# Substitutions in a minibinder designed against Vibrio navarrensis CheD

The target was the probable chemoreceptor glutamine deamidase CheD from Vibrio navarrensis.

Target sequence: MLSVQTIGSHIRRKLYLDPGKCVFGQQESQVCTTILGSCISVIFWHQRTRFFAICHYLAVGGGEQPNEAVERFGRYGKSVLPHMLTLVQQAGIAKSELQVMVVGGASSPNTTGLARQFQIAKRNIEFAHYFLKQHNLPIQFEDTGGEIGRRVSFDCLTGQLDVVLLSG

Starting minibinder sequence: QPKAMPPPKIDIKGNVARIEFVEQGVKVELKGDVVTVRSPKALVTRRLTEPAFDVDRNTRVEPAPNSVDVEVVDEDGSMTMRITR

In silico complex, binder last:
């Protein structure tokens, strides 16, 4: 005898990812949004399990603060990217099944200390590429560089990424 | 304010069950051990012995020996329906 029933119904949550934060989970019914200037979001997505991890790092290297709280590790690419890879390993996900997306790294030519902002963005992009190459993680989607910031929306349940340039 | 996804239209006639998620454009049919799912972007047909599959980014199907689960997602939420035979 055929029957049909509803076995799940969820309202989707909207989450803003603050600079310097990292969020991860599995099968989360939410959309994660962040605004990127010179900062970088690296996104790990695993289609089969719906595992995700997303960061918003500000700079490549951290300060010399050996006892920083774990939540503050998200400020630095050298801290947050190894942490995100550890999360993938703890979830039992083979790196060969992982999808990787990289967004951000815009620089405005009109800034105080004009070359510094360009160098921060350039270094942030270069570090993401370096780290991912060193770990044999090819990038499936990249939207980096340029002079205009971005609004990023990542669907934590479907893996869909939307990037909109902020016109100004 | 996000809102719960409305329930789909359901039609059961004989050995065929059909579900239509009207706003999302997703149609599901289970006939015997064959499930067919149409979305705006794809049409997929599978048997209940096959593993879980995605029709598109917003539509996931999980077959089982005596049932099939269909999950549909939109910007406000998600809903999973089970057809049991």
């Amino acid at each position: 005898m055929l029957s049909v029933q509803t076995i799940g119904s969820h309202i989707r949550r909207k989450l803003y990812l603050d600079p310097g934060k990292c969020v991860f989970g599995q099968q989360e019914s939410q959309v994660c949004t962040t605004i990127l200037g010179s900062c970088i979001s690296v996104i790990f997505w695993h289609q089969r399990t719906r595992f995700f991890a997303i960061c918003h790092y500000l700079a490549v290297g951290g300060g010399e603060q050996p006892n920083e709280a774990v939540e503050r590790f998200g400020r630095y690419g050298k801290s947050v990217l190894p942490h995100m890879l550890t999360l993938v390993q703890q979830a039992g996900i083979a790196k060969s099944e992982l999808q990787v997306m990289v967004v951000g790294g815009a620089s405005s030519p009109n800034t105080t200390g004009l070359a510094r902002q360009f160098q921060i963005a350039k270094r942030n992009i270069e570090f993401a590429h370096y780290f991912l190459k060193q770990h044999n993680l090819p990038i499936q989607f990249e939207d980096t560089g340029g002079e205009i910031g971005r609004r990023v929306s990542f669907d934590c349940l479907t893996g869909q990424l939307d990037v909109v340039l902020l016109s100004g | 304010q996000p809102k719960a996804m409305p329930p789909p239209k359901i039609d059961i006639k004989g050995n065929v069950a059909r579900i239509e998620f009207v706003e999302q454009g997703v149609k599901v049919e289970l006939k015997g051990d064959v499930v067919t799912v149409r979305s705006p972007k794809a049409l997929v047909t599978r048997r209940l012995t096959e593993p879980a599959f995605d029709v598109d980014r917003n539509t996931r199907v999980e077959p089982a020996p005596n049932s099939v689960d269909v999950e549909v997602v939109d910007e406000d939420g998600s809903m999973t329906m089970r057809i049991t035979r």

All structures and binding outcomes described here were computed predictions, and none was measured.

## A52F

Our calculations indicated that A52F favored complex formation with the target. A52, in a binder loop, had made no consistent contact, whereas the phenylalanine reached target R48 and packed against it. Arginine offers an aliphatic stem and a flat guanidinium group, both suitable partners for an aromatic ring, so the gain probably came from this added packing. The variant became the working design.

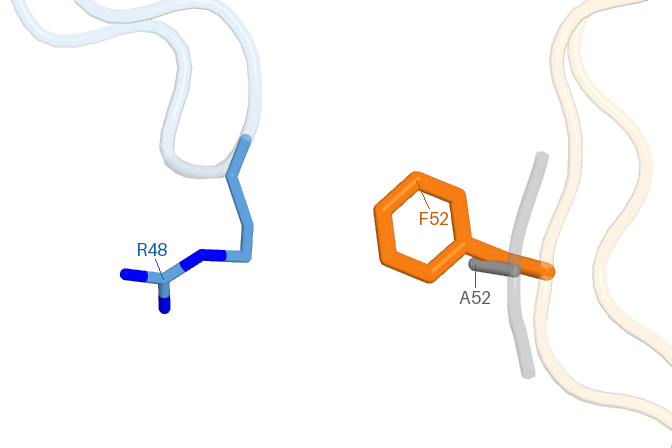
A52F beside target R48, with the old side chain in gray, the new one in orange and the target in blue. Dashes in these pictures mark polar contacts in a single prediction; the text follows the consensus of the predictions, so the two can differ.

## G77A

G77A was predicted to strengthen binding and was carried forward. Position 77 lay in the binder's ninth strand, and alanine, like glycine before it, only grazed target H10, I11 and R12. The contacts therefore did not explain the gain. One possibility was that alanine restrained the backbone in a stretch where its neighbors, D76 and S78, made main-chain hydrogen bonds to the target.

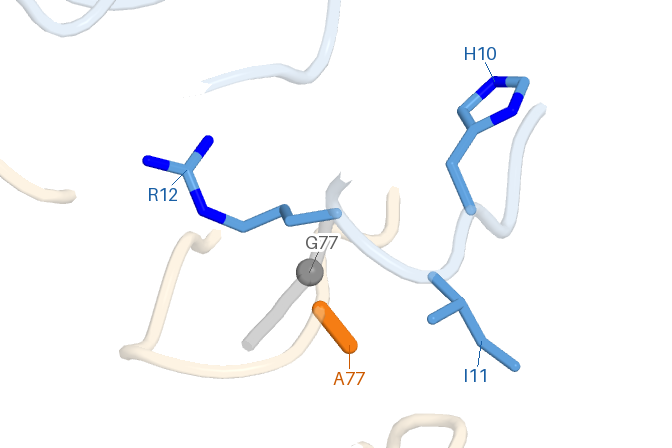
G77A with target H10, I11 and R12.

## V73R and E75W

Made together in the binding region, V73R and E75W strongly disfavored binding in the prediction. V73, in the binder's eighth strand, had packed against target R12 and T158. The arginine packed against target L157 and T158 but brought its positive charge close to target R50. In the adjoining binder loop, E75 had lightly touched target R12 and K14, while the tryptophan lay against target V31.

Elsewhere, binder A4 gained contact with target I11, but binder F52 left target R48 and binder R60 lost a hydrogen bond to the backbone of target Q47. Adding a positive charge and removing a negative one beside so many basic residues was a plausible cause, although neither substitution could be blamed alone. The working design stayed as it was.

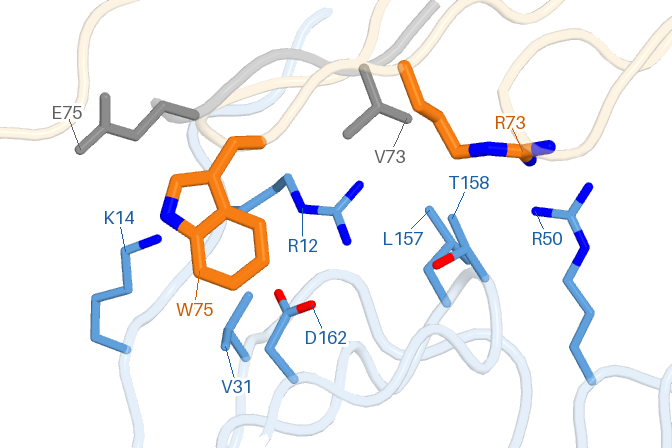
V73R and E75W with target R12, K14, V31, R50, L157, T158 and D162.

## M81Q and R85L

Evaluated as a pair, M81Q and R85L gave a binder predicted to bind more strongly than the working design. M81, in the ninth strand, had packed against target Q5 and T6. Glutamine packed against target V4 and T6, and its amide allowed hydrogen bonds to both the backbone and the side chain of that threonine. At the binder's C terminus, R85 had scarcely reached target M1 and L2, whereas leucine settled against L2. Binder M79 also began to pack against target T6.

Each new side chain suited its partner, polar with polar and aliphatic with aliphatic, but their contributions could not be separated. Both were kept.

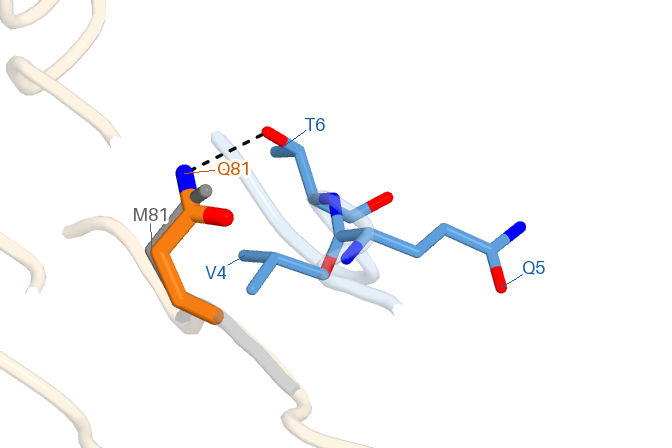
M81Q with target V4, Q5 and T6.

## R82W

With R82W, interaction with the target was predicted to be heavily disfavored. R82, also in the ninth strand, had made a main-chain hydrogen bond to target Q5 and packed against target I7. The variant could not be placed reliably on the target, so there were no new contacts to interpret. Tryptophan can make the same main-chain bond, which suggested that the side chain itself mattered. Arginine was retained.

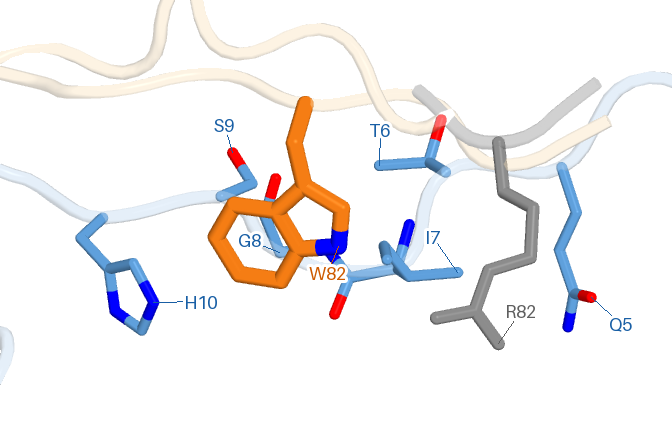
R82W laid onto the earlier design's pose, with target Q5 through H10.

## R82I

Compared with the working design, R82I was also predicted to be far worse, and it was dropped. Isoleucine favors strands and might seem a natural partner for target I7, yet again no dependable pose emerged. With both an aromatic and an aliphatic replacement faring badly, hydrophobicity did not appear sufficient here. The arginine's reach, flexibility or charge might have been needed, though its contacts with target Q5 and I7 did not reveal which.

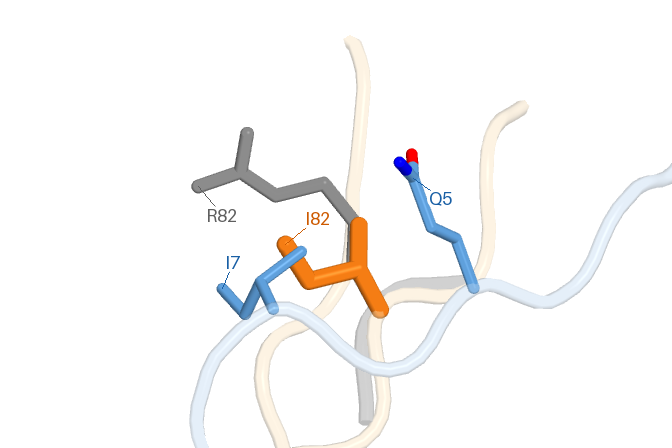
R82I laid onto the earlier design's pose, with target Q5 and I7.

## M79K

The calculations indicated that M79K strongly disfavored complex formation. Binder M79 had packed against target T6 from the ninth strand, and lysine exchanged that contact for a hydrogen bond to target S9. Binder V73 also lost its packing against target R12, and binder S78 its hydrogen bond to target S29. A charged group seemed a poor replacement for methionine's nonpolar surface, with the new bond apparently unable to offset the losses. Methionine stayed.

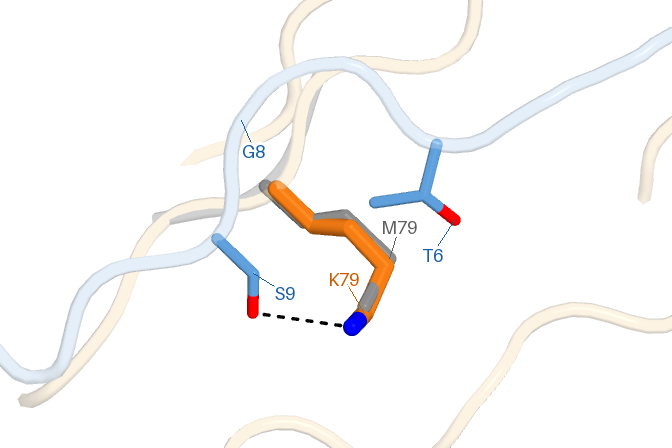
M79K with target T6, G8 and S9, showing the old binder laid onto the new pose.

## S78L and Q81Y

S78L with Q81Y weakened predicted binding. Both positions lay in the ninth strand. Leucine kept the main-chain hydrogen bond from position 78 to target H10 and added packing against that histidine, but could not reproduce the serine's hydrogen bond to target S29. Tyrosine packed against target Q5 and T6 without making the glutamine's hydrogen bonds to T6. Binder T80 gained a backbone hydrogen bond to target T6, while binder M79 lost its packing there.

Trading well-placed polar groups for bulk probably accounted for the decline, although either substitution could have dominated. Neither was kept.

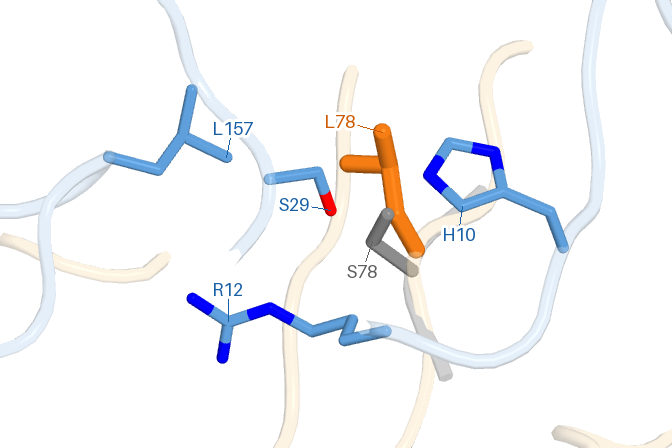
S78L with target H10, R12, S29 and L157.

## V73T and R82T

Within the binding region, V73T and R82T together were predicted to disfavor binding sharply, and both were discarded. V73 had packed against target R12 and T158, and R82 against target I7 while hydrogen bonding to the backbone of target Q5. The variant had no trustworthy pose. Since removing R82 had already been enough to produce such a result, this said little about threonine at position 73.

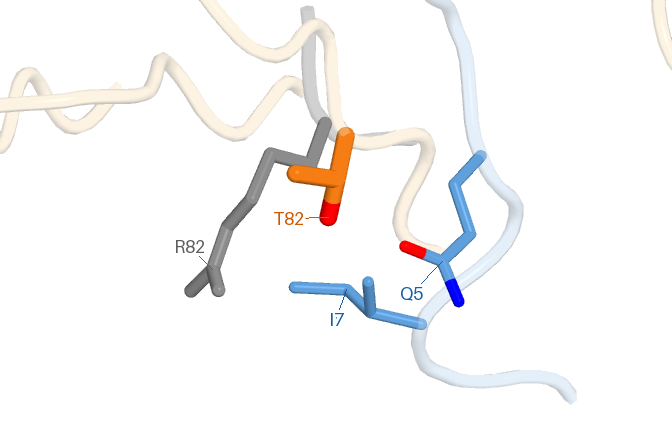
R82T laid onto the earlier design's pose, with target Q5 and I7.

## A17L and F52H

When A17L and F52H were evaluated together, the binder was predicted to bind much more weakly than the working design. A17, in the binder's second strand, had only brushed target L2 and V4. Leucine packed against both, but binder I12 lost its contacts with target L2, S3 and V4, as though the larger residue had crowded it out. Meanwhile F52 had packed against target Q47 and R48, and the smaller, more polar histidine made no lasting contact.

Two separate patches of packing had thus been disturbed, and either could have contributed. The working design was unchanged.

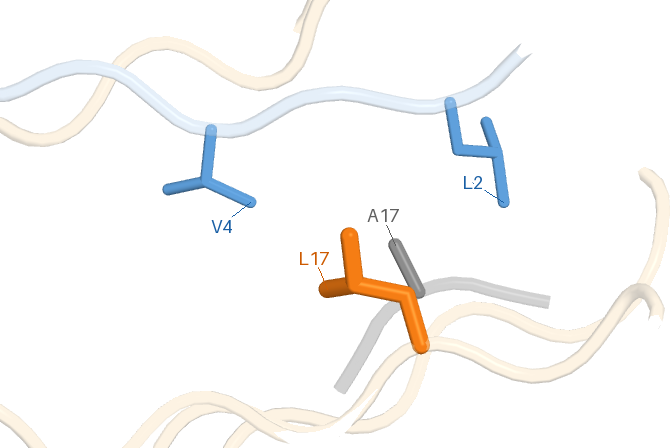
A17L with target L2 and V4.

## D54N

In the D54N variant, interaction with the target was predicted to be favored. D54, in the binder's sixth strand, had hydrogen bonded to target Q47, whereas the asparagine made only marginal contact with it. The contacts did not account for the improvement. Asparagine preserves the size of aspartate while removing its charge, so a neutral group may have been easier to accommodate here. N54 joined the working design.

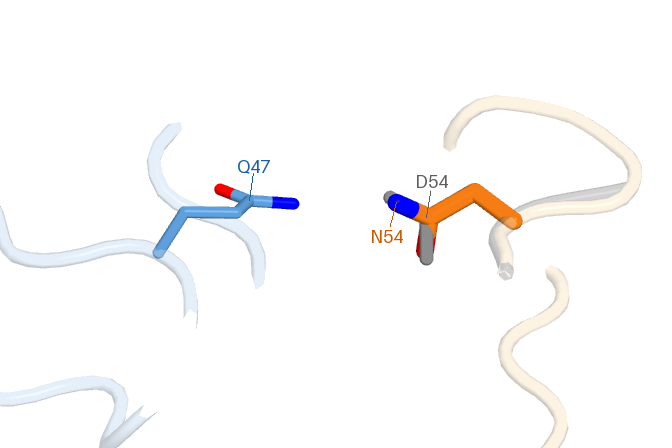
D54N with target Q47.

## A4L and A77G

Against the working design, the combination of A4L and A77G came out worse in the prediction. A4, in the binder's N-terminal loop, had barely reached target S9 and I11, and leucine packed against target H10 and I11. Glycine at position 77 skimmed target H10, I11 and R12 just as alanine had, while binder M79 lost contact with target T6.

A77G reversed an earlier gain, which made it a reasonable suspect, but the effect of the leucine alone remained unknown. Neither substitution was carried forward.

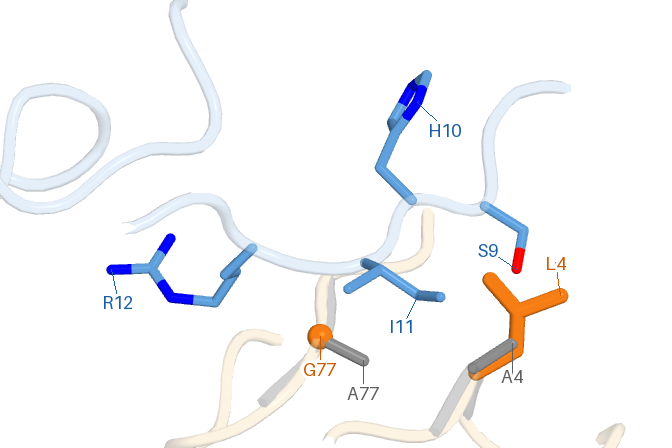
A4L and A77G with target S9, H10, I11 and R12.

## D74Y and R82V

Our calculations indicated that D74Y with R82V greatly disfavored complex formation. D74, in the binder's eighth strand, had made a backbone hydrogen bond with target R12, and R82 had engaged target Q5 and I7. As with every other replacement of R82, the binder could not be positioned with confidence. Losing the arginine was probably sufficient, which left the effect of the tyrosine unresolved. Both original residues stayed.

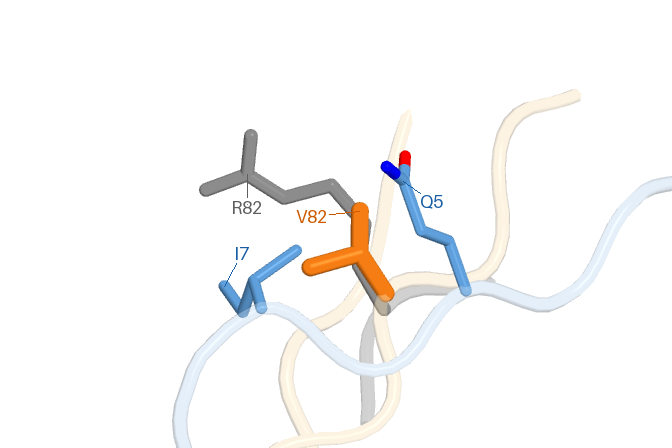
R82V laid onto the earlier design's pose, with target Q5 and I7.

## N15H

N15H left predicted binding essentially unchanged. The position lay in a binder loop at the rim of the interface, where asparagine and histidine alike made only glancing contact with target L2. An exchange of polar residues with so little involvement would be expected to matter little. The working design kept N15.

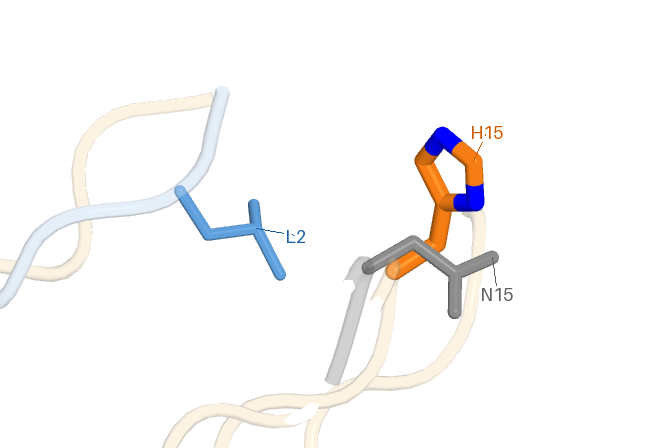
N15H with target L2.

## A4K and A42G

Introduced together, A4K and A42G favored binding in the model. Where binder A4 had only grazed target S9 and I11, lysine packed against both. Its long methylene chain can cover a nonpolar surface while leaving the charged tip in solvent. Position 42, in the binder's fifth strand, made no persistent target contact as either alanine or glycine. Binder N54 also gained a hydrogen bond to target Q47.

The lysine offered the more visible explanation, but an indirect effect of the glycine could not be excluded. Both entered the working design.

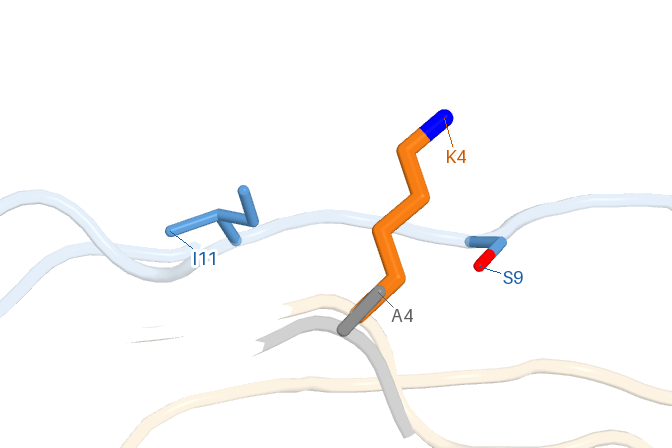
A4K with target S9 and I11.

## D76L and I83V

Evaluation of D76L with I83V gave a binder predicted to bind more weakly than the working design. Leucine at binder loop position 76 preserved the main-chain hydrogen bond to target R12, and valine in the ninth strand still packed against target V4, so the contacts offered no clear explanation. The variant did remove a negative charge near target R12 and shorten a hydrophobic side chain, either of which might have been costly. It was set aside.

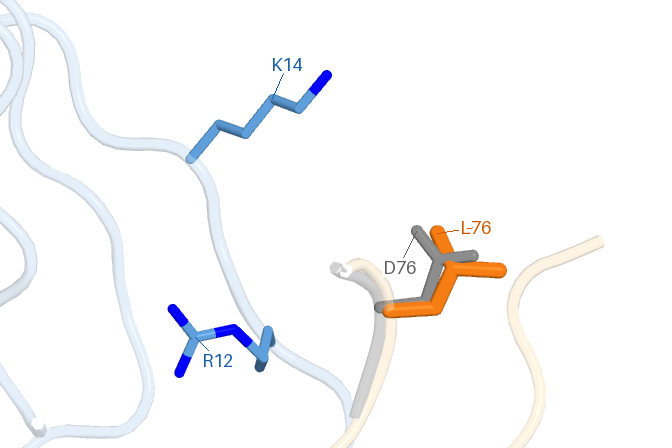
D76L with target R12 and K14.

## The resulting design

The best design overall carried A4K, A42G, A52F, D54N, G77A, M81Q and R85L. It was predicted to bind far better than the starting design, and its interface was modelled with confidence.

Final sequence: QPKKMPPPKIDIKGNVARIEFVEQGVKVELKGDVVTVRSPKGLVTRRLTEPFFNVDRNTRVEPAPNSVDVEVVDEDASMTQRITL

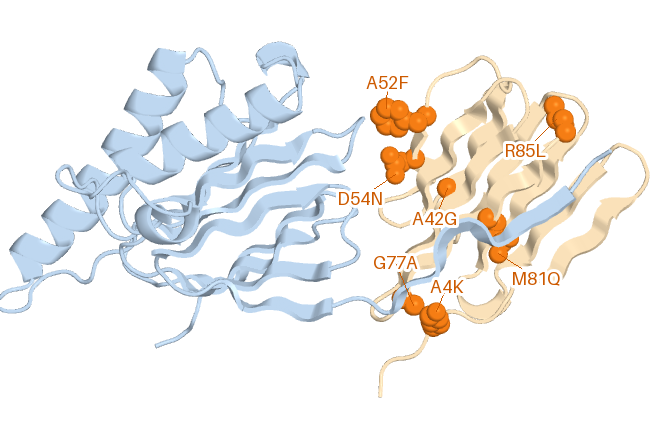
The whole final complex, with the target in pale blue, the binder in pale orange and side chains that differ from the start as orange spheres.

## What this target wants from a binder

The predictions favored a binder that paired with the target's N-terminal segment, from S3 to R12, through main-chain hydrogen bonds at binder positions 76, 78, 80, 82 and 84. Side chains along this stretch mattered too. Arginine was strongly preferred at 82, beside target I7, and alanine was preferred to glycine at 77. The best design used methionine at 79 and glutamine at 81 to pack against and hydrogen bond to target T6, and serine at 78 to reach target S29.

Around that strand, the models favored aliphatic cover for target L2 and V4, supplied by binder I10, I12, I19, I83 and L85, with position 17 left small and K4 lying against target I11. At the target's Q47 and R48 loop, they favored phenylalanine at binder position 52 and a neutral amide at 54. Binder R60 hydrogen bonded to that loop's backbone, E71 formed a salt bridge with target R50, and V73 packed against target R12 and T158.

The clearest things to avoid were replacing R82 and putting lysine at 79. Paired substitutions argued more tentatively against adding positive charge near target R50, removing acidic residues near target R12, and exchanging hydrogen-bonding side chains for bulk at 78 and 81. Several variants gained new packing and still had weaker predicted binding, so an added contact was best judged together with what it displaced.